Nanobody design against an alphaproteobacterial antitoxin

A tyrosine on one of the target's helices was the landmark of this site, offering an aromatic face amid a largely acidic surface. The target was the antitoxin of a toxin-antitoxin stability system from Alphaproteobacteria, possibly a single domain of it, and the binder was a 125-residue nanobody. All structures and binding effects described here were computed, not measured.

Target sequence: MPEIIETTVYRLDELSDGAKDKARAWYREGGFDYGWYDAVYEDFQRIAEILGLNLKTRTVRLMGGGTRQEPCIWFRGFSSQGDGACFESWYSYRKHAPRLIREYAPQNTELHRIADALQAIQRRNFYQLRADASHRGHYYHEYCMSISVERDSPTWQDMTEDAEETIVEALRDLARWLYRQLYREYDYLSSDEVVDETIAANEYTFTEAGRRFG

Starting nanobody: QVQLVESGGGSVQAGGSLRLSCAASGRTIVRYTMAWFRQAPGKERENVAVISRRGDDTYYAESVKGRFTISRDNAKNTVYLQMNSLKPEDTAVYYCAARRYTLFEAYPAKYFHYWGQGTQVTVSS

The two are predicted to dock like this:
Amino acid sequence: MPEIIETTVYRLDELSDGAKDKARAWYREGGFDYGWYDAVYEDFQRIAEILGLNLKTRTVRLMGGGTRQEPCIWFRGFSSQGDGACFESWYSYRKHAPRLIREYAPQNTELHRIADALQAIQRRNFYQLRADASHRGHYYHEYCMSISVERDSPTWQDMTEDAEETIVEALRDLARWLYRQLYREYDYLSSDEVVDETIAANEYTFTEAGRRFG
Amino acid sequence: QVQLVESGGGSVQAGGSLRLSCAASGRTIVRYTMAWFRQAPGKERENVAVISRRGDDTYYAESVKGRFTISRDNAKNTVYLQMNSLKPEDTAVYYCAARRYTLFEAYPAKYFHYWGQGTQVTVSS
């Protein structure tokens, strides 16, 4: 026979400071076992598209028998000096990239600088520069990207002396920018203020001692 | 999978005030940049106001600066637009919009992925 058991439960704002810390710890341990970085990836994919990058994808088999395509983006963070982010992509000239990036992200001067550098070097090479970025090794940072640059010239003209370095540094700068966004997102989502707001918005309840109930 | 529902629209005399609310469900809005847009008949949808995830940065269109205030209450999963000193040219359907974002920007409508159904605001002279 079923029984009814009554238990007093508390909202986060009804807990003592010590119990609040326990509730926050519960959320941090269980609340990030998901793709918390997916919003950063979505933003990055849009930025990459504007700048002329075509991110490579990989096929992942699903348990139910289907497949899906995942972007070739990787990172490791956020505690060691060797941590970072990287990606695999093709790159080619994208018309209007400096204007489009300013429309998309009007306050992000680093992205503006990257777009402007790419536009300037493309102009000096008749917009014929292409690049292929591939990941190599066991680490995930911008120097783990092997970047080859070529000029697709129908008249067999060589690229300018600064073209390779400019493209390579732009793509590495973009990977560094990506890592900073991932770090900022993680730091934001794990702060006491955001954890508290998230607990409240989901209406999670706790025992008086701060243990999850329900 | 954020669902947004606007409320608080209606008819008001010029010089009056209205407060719009946008209730979110399905997911918390703590990760989202939130915005209000409006669309008058025959015109393109325009950004009215944007608020950062914590509410510490705001953007306003020039046509509404000083008259409209965007705010948010993440614990209640709700965004507000306080509209004061209303003018007939403020007449429009007002939409709440959301975008998951790590940077604060004043994005055009095409970069917002979640939208409410809109609420009508009519300002008569």
């Amino acid at each position: 026979m079923p029984e009814i058991i009554e238990t007093t439960v508390y909202r986060l704002d009804e807990l003592s400071d010590g119990a609040k810390d326990k509730a926050r710890a519960w959320y941090r341990e269980g609340g990030f076992d998901y793709g918390w970085y997916d919003a950063v990836y979505e933003d990055f994919q849009r930025i990459a598209e504007i700048l002329g990058l075509n991110l490579k994808t990989r096929t992942v088999r699903l348990m139910g028998g289907g497949t899906r395509q995942e972007p070739c983006i990787w990172f490791r963070g956020f505690s060691s000096q060797g941590d970072g982010a990287c990606f695999e992509s093709w790159y080619s000239y994208r018309k209007h990239a400096p204007r489009l990036i300013r429309e998309y992200a009007p306050q992000n001067t680093e992205l503006h600088r990257i777009a402007d550098a790419l536009q300037a070097i493309q102009r000096r090479n008749f917009y014929q520069l292409r690049a292929d970025a591939s990941h190599r090794g066991h680490y995930y940072h911008e120097y783990c990207m092997s970047i080859s640059v070529e000029r697709d010239s129908p008249t067999w003209q060589d690229m300018t002396e600064d073209a390779e370095e400019t493209i390579v540094e732009a793509l590495r700068d973009l990977a560094r920018w990506l890592y900073r966004q991932l770090y900022r997102e993680y730091d934001y989502l794990s702060s006491d203020e955001v954890v508290d707001e998230t607990i409240a918005a989901n209406e999670y309840t706790f025992t008086e001692a701060g243990r999850r109930f329900g | 999978q954020v669902q947004l529902v606007e409320s608080g629209g209606g008819s008001v005399q010029a010089g009056g005030s209205l407060r719009l609310s946008c209730a979110a469900s399905g997911r918390t809005i703590v990760r989202y940049t939130m915005a209000w847009f409006r669309q008058a008949p025959g015109k393109e949808r325009e950004n009215v106001a944007v608020i950062s995830r914590r509410g510490d940065d705001t953007y306003y269109a020039e046509s509404v600066k000083g008259r409209f205030t965007i705010s948010r209450d993440n614990a209640k999963n709700t965004v507000y637009l306080q509209m004061n000193s209303l003018k007939p040219e403020d007449t429009a359907v007002y939409y709440c919009a959301a975008r998951r974002y790590t940077l604060f920007e004043a994005y055009p409508a095409k970069y917002f992925h979640y939208w409410g159904q809109g609420t009508q605001v009519t300002v008569s002279s």

Residues are numbered sequentially along each chain, not by an antibody scheme. At the start, the binder's CDR1 and CDR2 lay around that tyrosine, target Tyr188, and the nearby Glu185, Glu193 and Glu197. CDR3 reached across target Ala39, Glu42 and Asp43 to Tyr104 and the loop after it. Every swap was made in the binder, and each variant was compared with the template, meaning the best design up to that point.

Variant 1. Making Arg53Thr, Arg54Tyr and Thr102Val together lowered predicted binding. In the template, the CDR2 arginines had flanked target Tyr188, with Arg53 salt-bridged to Glu185 and Arg54 to Glu193, while binder Thr102 rested against Glu185. The variant could not be placed reliably on the target. Removing positive charge opposite those glutamates was a plausible cause, though no swap was isolated. The starting design remained the template.

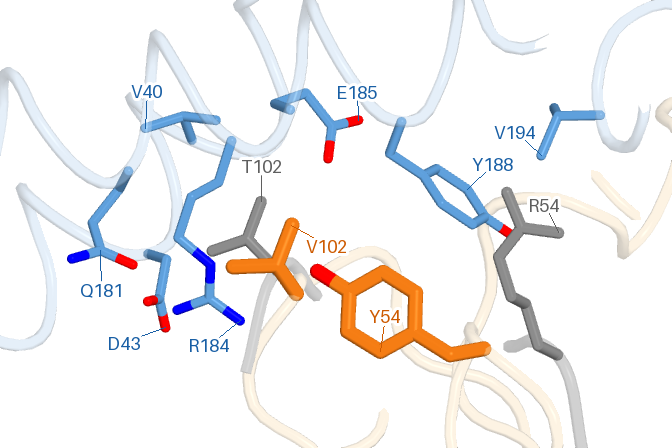
Arg54Tyr and Thr102Val laid onto the earlier design's pose near target Asp43, Glu185 and Tyr188, with old side chains gray, new ones orange and target residues blue. These views use one predicted model apiece and draw its polar contacts as dashes; the text goes by what most predictions agree on, which may be fewer bonds.

Variant 2. Relative to the template, Arg100Lys strengthened the predicted association. The CDR3 arginine had lain against target Ala39 and paired with Glu42. Lysine kept the Ala39 contact and paired with Asp38 instead. Since the charge was unchanged, the gain may have come from the shorter side chain fitting this acidic helix better. Lys100 was carried forward.

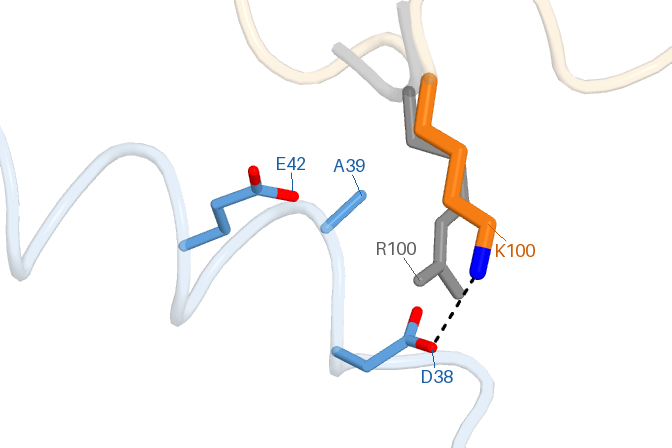
Arg100Lys beside target Asp38, Ala39 and Glu42.

Variant 3. The bottom line on Tyr101Lys with Glu105Asp was poorer predicted binding. Binder Tyr101 had only grazed target Ala39, whereas lysine formed a salt bridge with Glu42. Asp105 kept the glutamate's contacts with the target's Ala105 to Gln107 loop and added a hydrogen bond to the Asn108 backbone. These local gains did not explain the result. Farther off, CDR1 rearranged, with Arg31 trading target Tyr34 and Leu189 for Glu197 and Thr198. Neither swap was kept.

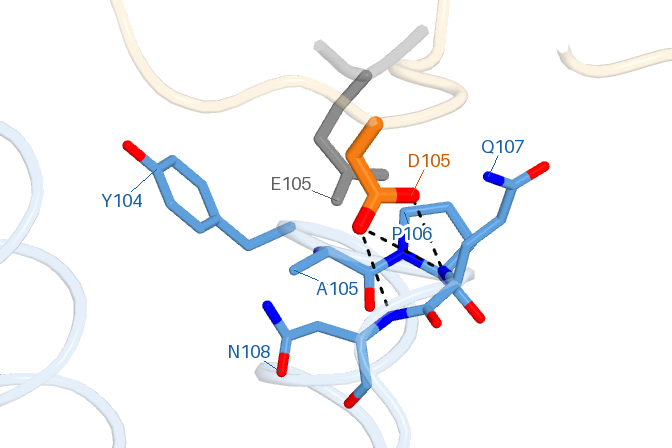
Glu105Asp beside the target stretch from Tyr104 to Asn108.

Variant 4. Leu103Phe, Pro108Ile and Tyr111Phe together counted as a loss for predicted binding. Binder Leu103 had sat against target Trp177 and binder Tyr111 against Arg46 and Tyr104, while Pro108 had no lasting contact. No dependable model of the new complex emerged. A bulkier ring, a missing hydroxyl or the loss of proline's restraint on CDR3 could each have mattered. The template was unchanged.

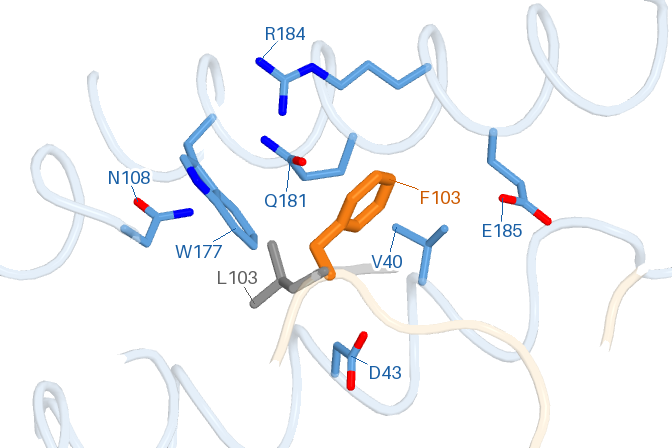
Leu103Phe among target Asp43, Trp177, Gln181 and Glu185.

Variant 5. For predicted binding, the combination of Tyr101Ser, Phe104Leu and Glu105Phe was beneficial. Serine replaced a barely engaged ring with a small hydroxyl that hydrogen-bonded to target Asp43. Binder position 104 stayed marginal, shifting from target Gln107 toward Tyr104, Ala105 and Pro106. Phe105 gave up the glutamate's loop contacts and just brushed target Pro106, but it also removed a negative charge from a binder facing an acidic site. Binder Arg54 gained a salt bridge with Glu197. The credit could not be divided, and all three swaps entered the template.

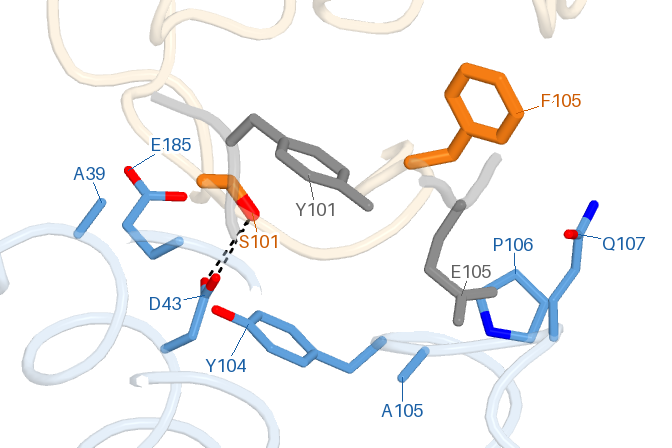
Glu105Phe and Tyr101Ser with target Ala39, Asp43, Pro106 and Gln107.

Variant 6. Arg31Leu with Arg53Gln seemed to hurt predicted binding badly. Binder Arg31 had formed salt bridges with target Asp33, Asp38 and Glu185, bonded to the Trp36 backbone and leaned on Trp36 and Leu189. Arg53 had engaged Glu185 and Tyr188. Neither replacement could form a salt bridge, and the variant's position on the target was uncertain. This pair could not show which arginine mattered more, and it was dropped.

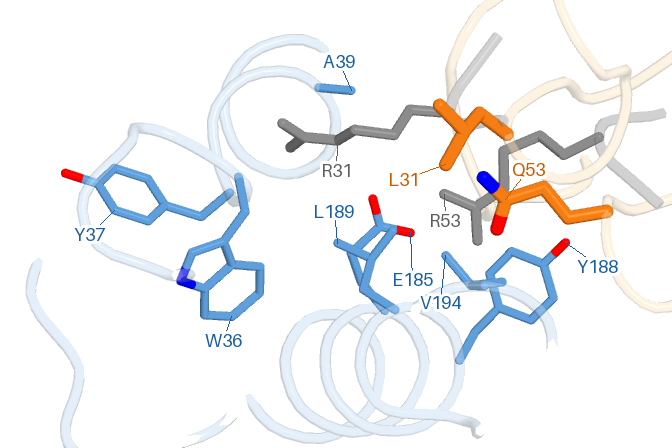
Arg31Leu and Arg53Gln near target Trp36, Glu185, Tyr188 and Leu189.

Variant 7. With Leu103Trp and Phe105Tyr, predicted binding went down. Binder Leu103 had nestled among target Asp43, Tyr104 and Trp177. Tryptophan lay against Arg184 and Tyr188 instead, which suggested that it was too large for the leucine's place. Binder Tyr105 gained a hydrogen bond to target Gln107, but the salt bridges from Arg31 to Glu185 and from Arg54 to Glu193 were lost. The template stood.

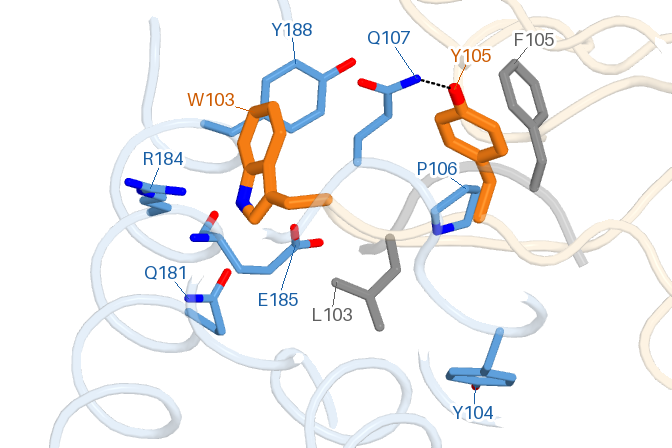
Leu103Trp and Phe105Tyr with target Tyr104, Gln107, Arg184 and Tyr188.

Variant 8. Compared with the template, Thr102Lys with Pro108Arg greatly weakened the predicted association. Binder Thr102 had hydrogen-bonded to target Asp43 and touched Glu185, while Pro108 had no steady partner. The variant gave no trustworthy bound structure, despite adding positive charge against an acidic site. Lysine may have been too long for the threonine's space, or CDR3 may have depended on the proline for its shape. Both swaps were discarded.

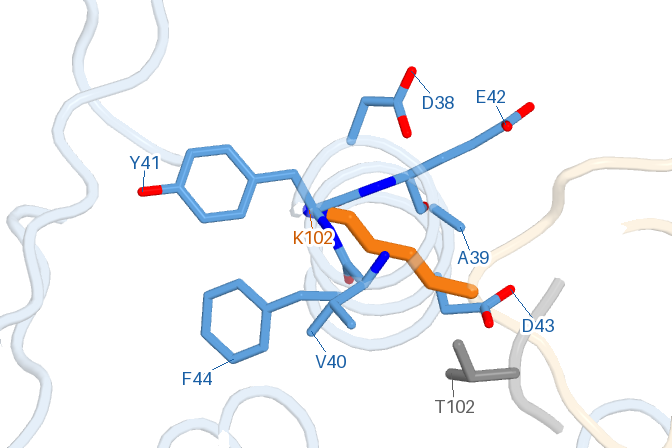
Thr102Lys laid onto the earlier design's pose, beside target Asp38 to Phe44.

Variant 9. The net result of Arg54Ile and Phe105His was poorer predicted binding. Isoleucine preserved the contact with target Tyr188 but lost the arginine's salt bridges to Glu193 and Glu197. Binder His105 lost even the light touch on target Pro106, and framework Asn77 came away from target Ala201. The missing CDR2 charge was the likelier cause, although it was not tested alone. The template was retained.

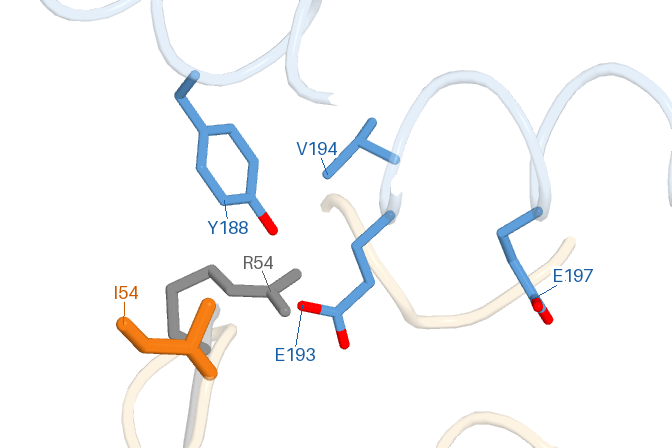
Arg54Ile beside target Tyr188, Glu193, Val194 and Glu197.

Variant 10. Arg54Tyr with Leu103Arg rated as a heavy loss for predicted binding, and its placement on the target was unresolved. Tyrosine could not reproduce the salt bridges from binder Arg54 to Glu193 and Glu197. At binder position 103, a long, charged side chain replaced a leucine that had lain against the rings of target Tyr104 and Trp177. Either mismatch could have contributed, and neither swap was kept.

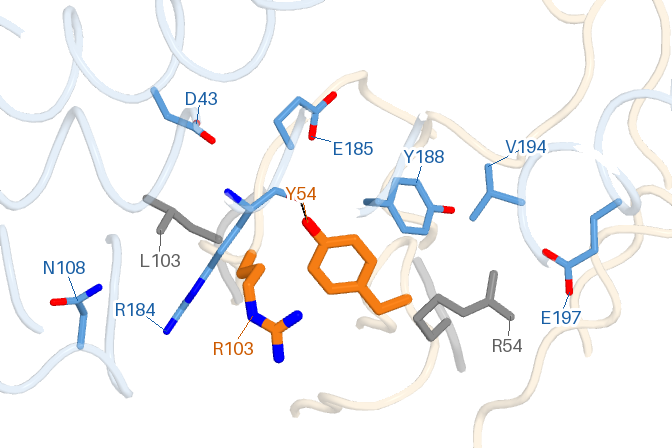
Arg54Tyr and Leu103Arg with target Asp43, Glu185, Tyr188 and Glu197.

Variant 11. For predicted binding, the set of Arg31Gly, Arg53Asp and Tyr107Phe was strongly detrimental. Glycine removed the side chain that had reached target Asp33, Asp38 and Glu185. Aspartate put a negative charge where Arg53 had paired with Glu185, inviting repulsion. Binder Tyr107 had held no stable contact. With no reliable complex to inspect, these explanations remained inferences, and the template stayed as it was.

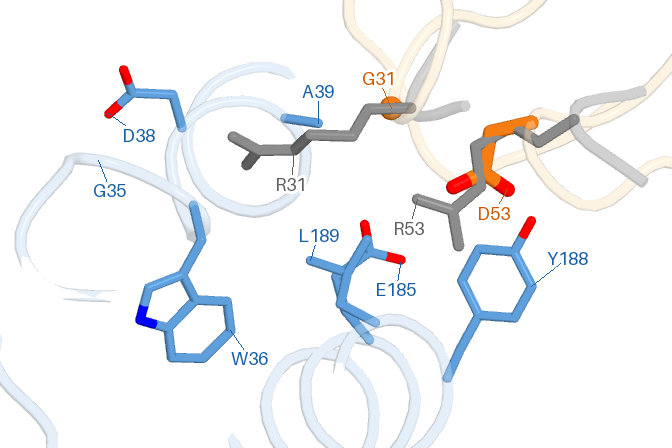
Arg31Gly and Arg53Asp near target Trp36, Asp38, Glu185 and Tyr188.

Variant 12. Ser101Gly, Thr102His and Phe105Tyr together appeared to hurt predicted binding. Binder Ser101 and Thr102 had both hydrogen-bonded to target Asp43. Glycine only skimmed Ala39 and Glu185, and histidine turned to bond with Arg184. Binder Tyr105 settled against target Glu103, Tyr104 and Pro106, while Arg31 lost its links to Asp38, Glu185 and the Trp36 backbone. The result was consistent with Asp43 favoring small hydroxyl partners. The variant was set aside.

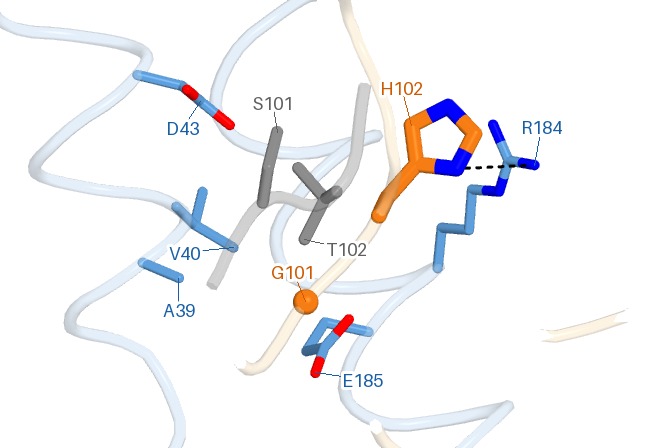
Thr102His and Ser101Gly with target Ala39, Asp43, Arg184 and Glu185.

Variant 13. When Arg53Tyr was made alone, predicted binding fell. Tyrosine still lay against target Tyr188 and bonded to it through the backbone, but the salt bridge with Glu185 was gone. The neighboring binder Arg54 also left Glu193 and Glu197 and ended up close to the like-charged target Arg184. Arg53 therefore seemed both to supply a charge pair and to help position CDR2, and it stayed in the template.

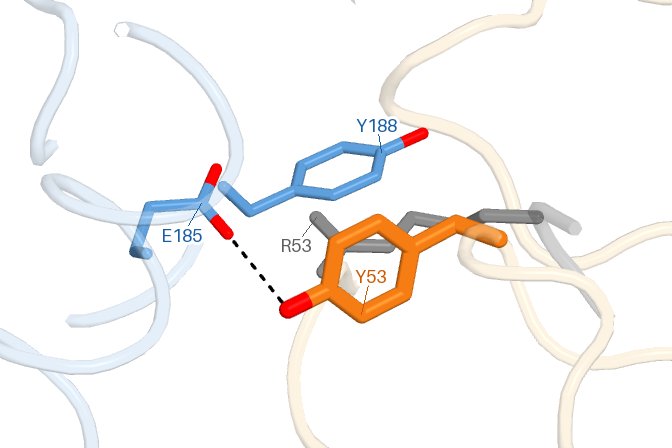
Arg53Tyr beside target Glu185 and Tyr188.

Variant 14. Relative to the template, Val30Arg with Arg99Asn sharply weakened the predicted association. Binder Val30 had rested on target Val194. Arginine kept that contact and the backbone bond to Tyr188, and added salt bridges with Glu193 and Glu197. Asn99, however, lost the salt bridge to target Asp43 and the hydrogen bond to target Tyr104. The binder shifted, pulling Arg31 off Trp36 and Thr28 off Ala201. Either the lost CDR3 anchor or crowding at position 30 might have outweighed the new charge pairs. Neither swap was adopted.

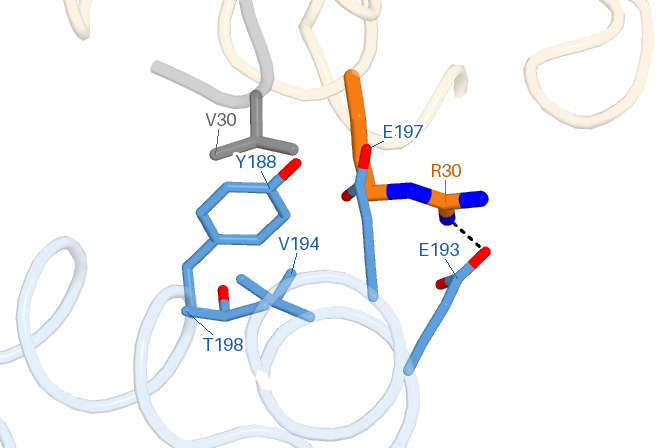
Val30Arg with target Tyr188, Glu193, Val194 and Glu197.

Variant 15. The upshot of Arg31Ile with Leu104Phe was improved predicted binding. Isoleucine gave up the arginine's salt bridges and its hold on target Trp36, making only glancing contact with Leu189. The restored binder Phe104 merely grazed target Pro106. Nearby, binder Phe105 settled onto Pro106, and binder Tyr107 lay against target Tyr104 and bonded to its backbone. Better seating of CDR3 may explain the gain, though neither swap was isolated. Arg31 was evidently dispensable here, which pointed toward Arg53 as the more important loss in variants 6 and 11. Both swaps were carried forward.

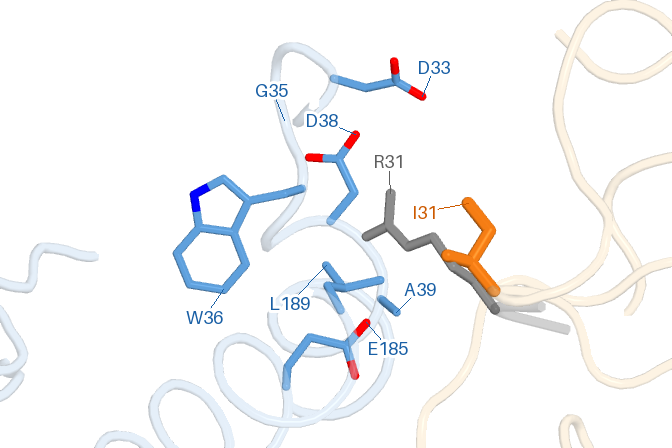
Arg31Ile among target Asp33, Trp36, Asp38, Glu185 and Leu189.

Variant 16. His113Asp came out about neutral for predicted binding. Binder His113 had touched target Glu42 and hydrogen-bonded to it, whereas aspartate placed a like charge beside it. The expected penalty did not appear, perhaps because this contact contributed little. The template kept its histidine.

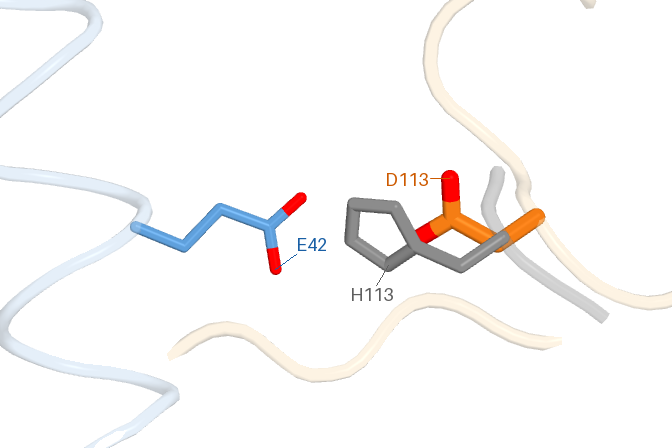
His113Asp beside target Glu42.

The best design overall was variant 15, which was predicted to bind far better than the start and had a confidently modelled interface. It carried Arg31Ile, Arg100Lys, Tyr101Ser and Glu105Phe, with position 104 back at its original phenylalanine.

Final nanobody: QVQLVESGGGSVQAGGSLRLSCAASGRTIVIYTMAWFRQAPGKERENVAVISRRGDDTYYAESVKGRFTISRDNAKNTVYLQMNSLKPEDTAVYYCAARKSTLFFAYPAKYFHYWGQGTQVTVSS

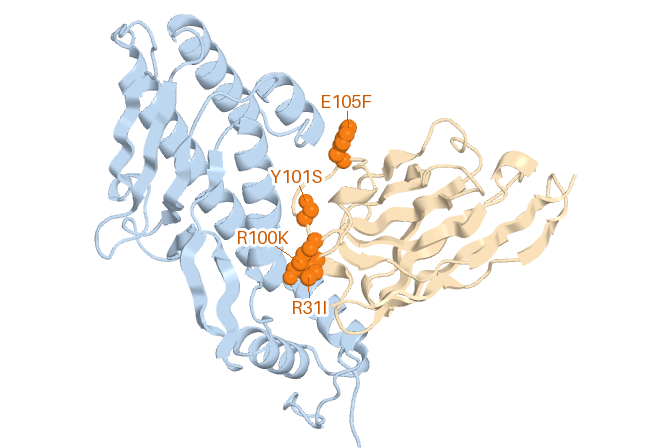
The whole final complex, with the target pale blue, the binder pale orange and side chains that differ from the start shown as orange spheres.

Around target Tyr188, the predictions favored arginines at binder positions 53 and 54, which could lie against the ring while reaching Glu185, Glu193 and Glu197. Binder Val30 sat on target Val194, and Thr28 and framework residues 74, 75 and 77 extended the interface along Glu197 to Ala201. In CDR3, the favored arrangement was Lys100 facing target Asp38, with Arg99 and the small hydroxyl side chains of Ser101 and Thr102 gathered on Asp43. Binder Leu103, Tyr107 and Tyr111 surrounded target Tyr104, and binder Phe105 covered Pro106. Binder position 31 accepted isoleucine, and position 113 tolerated aspartate.

The predictions argued against removing the charge at binder positions 53, 54 or 99, enlarging 30, 102 or 103, or replacing Pro108. Of these, only position 53 was tested alone, so the others were less certain. Extra salt bridges did not guarantee better predicted binding, and this acidic target appeared to favor positive charge only where it fitted without displacing the rest of the interface.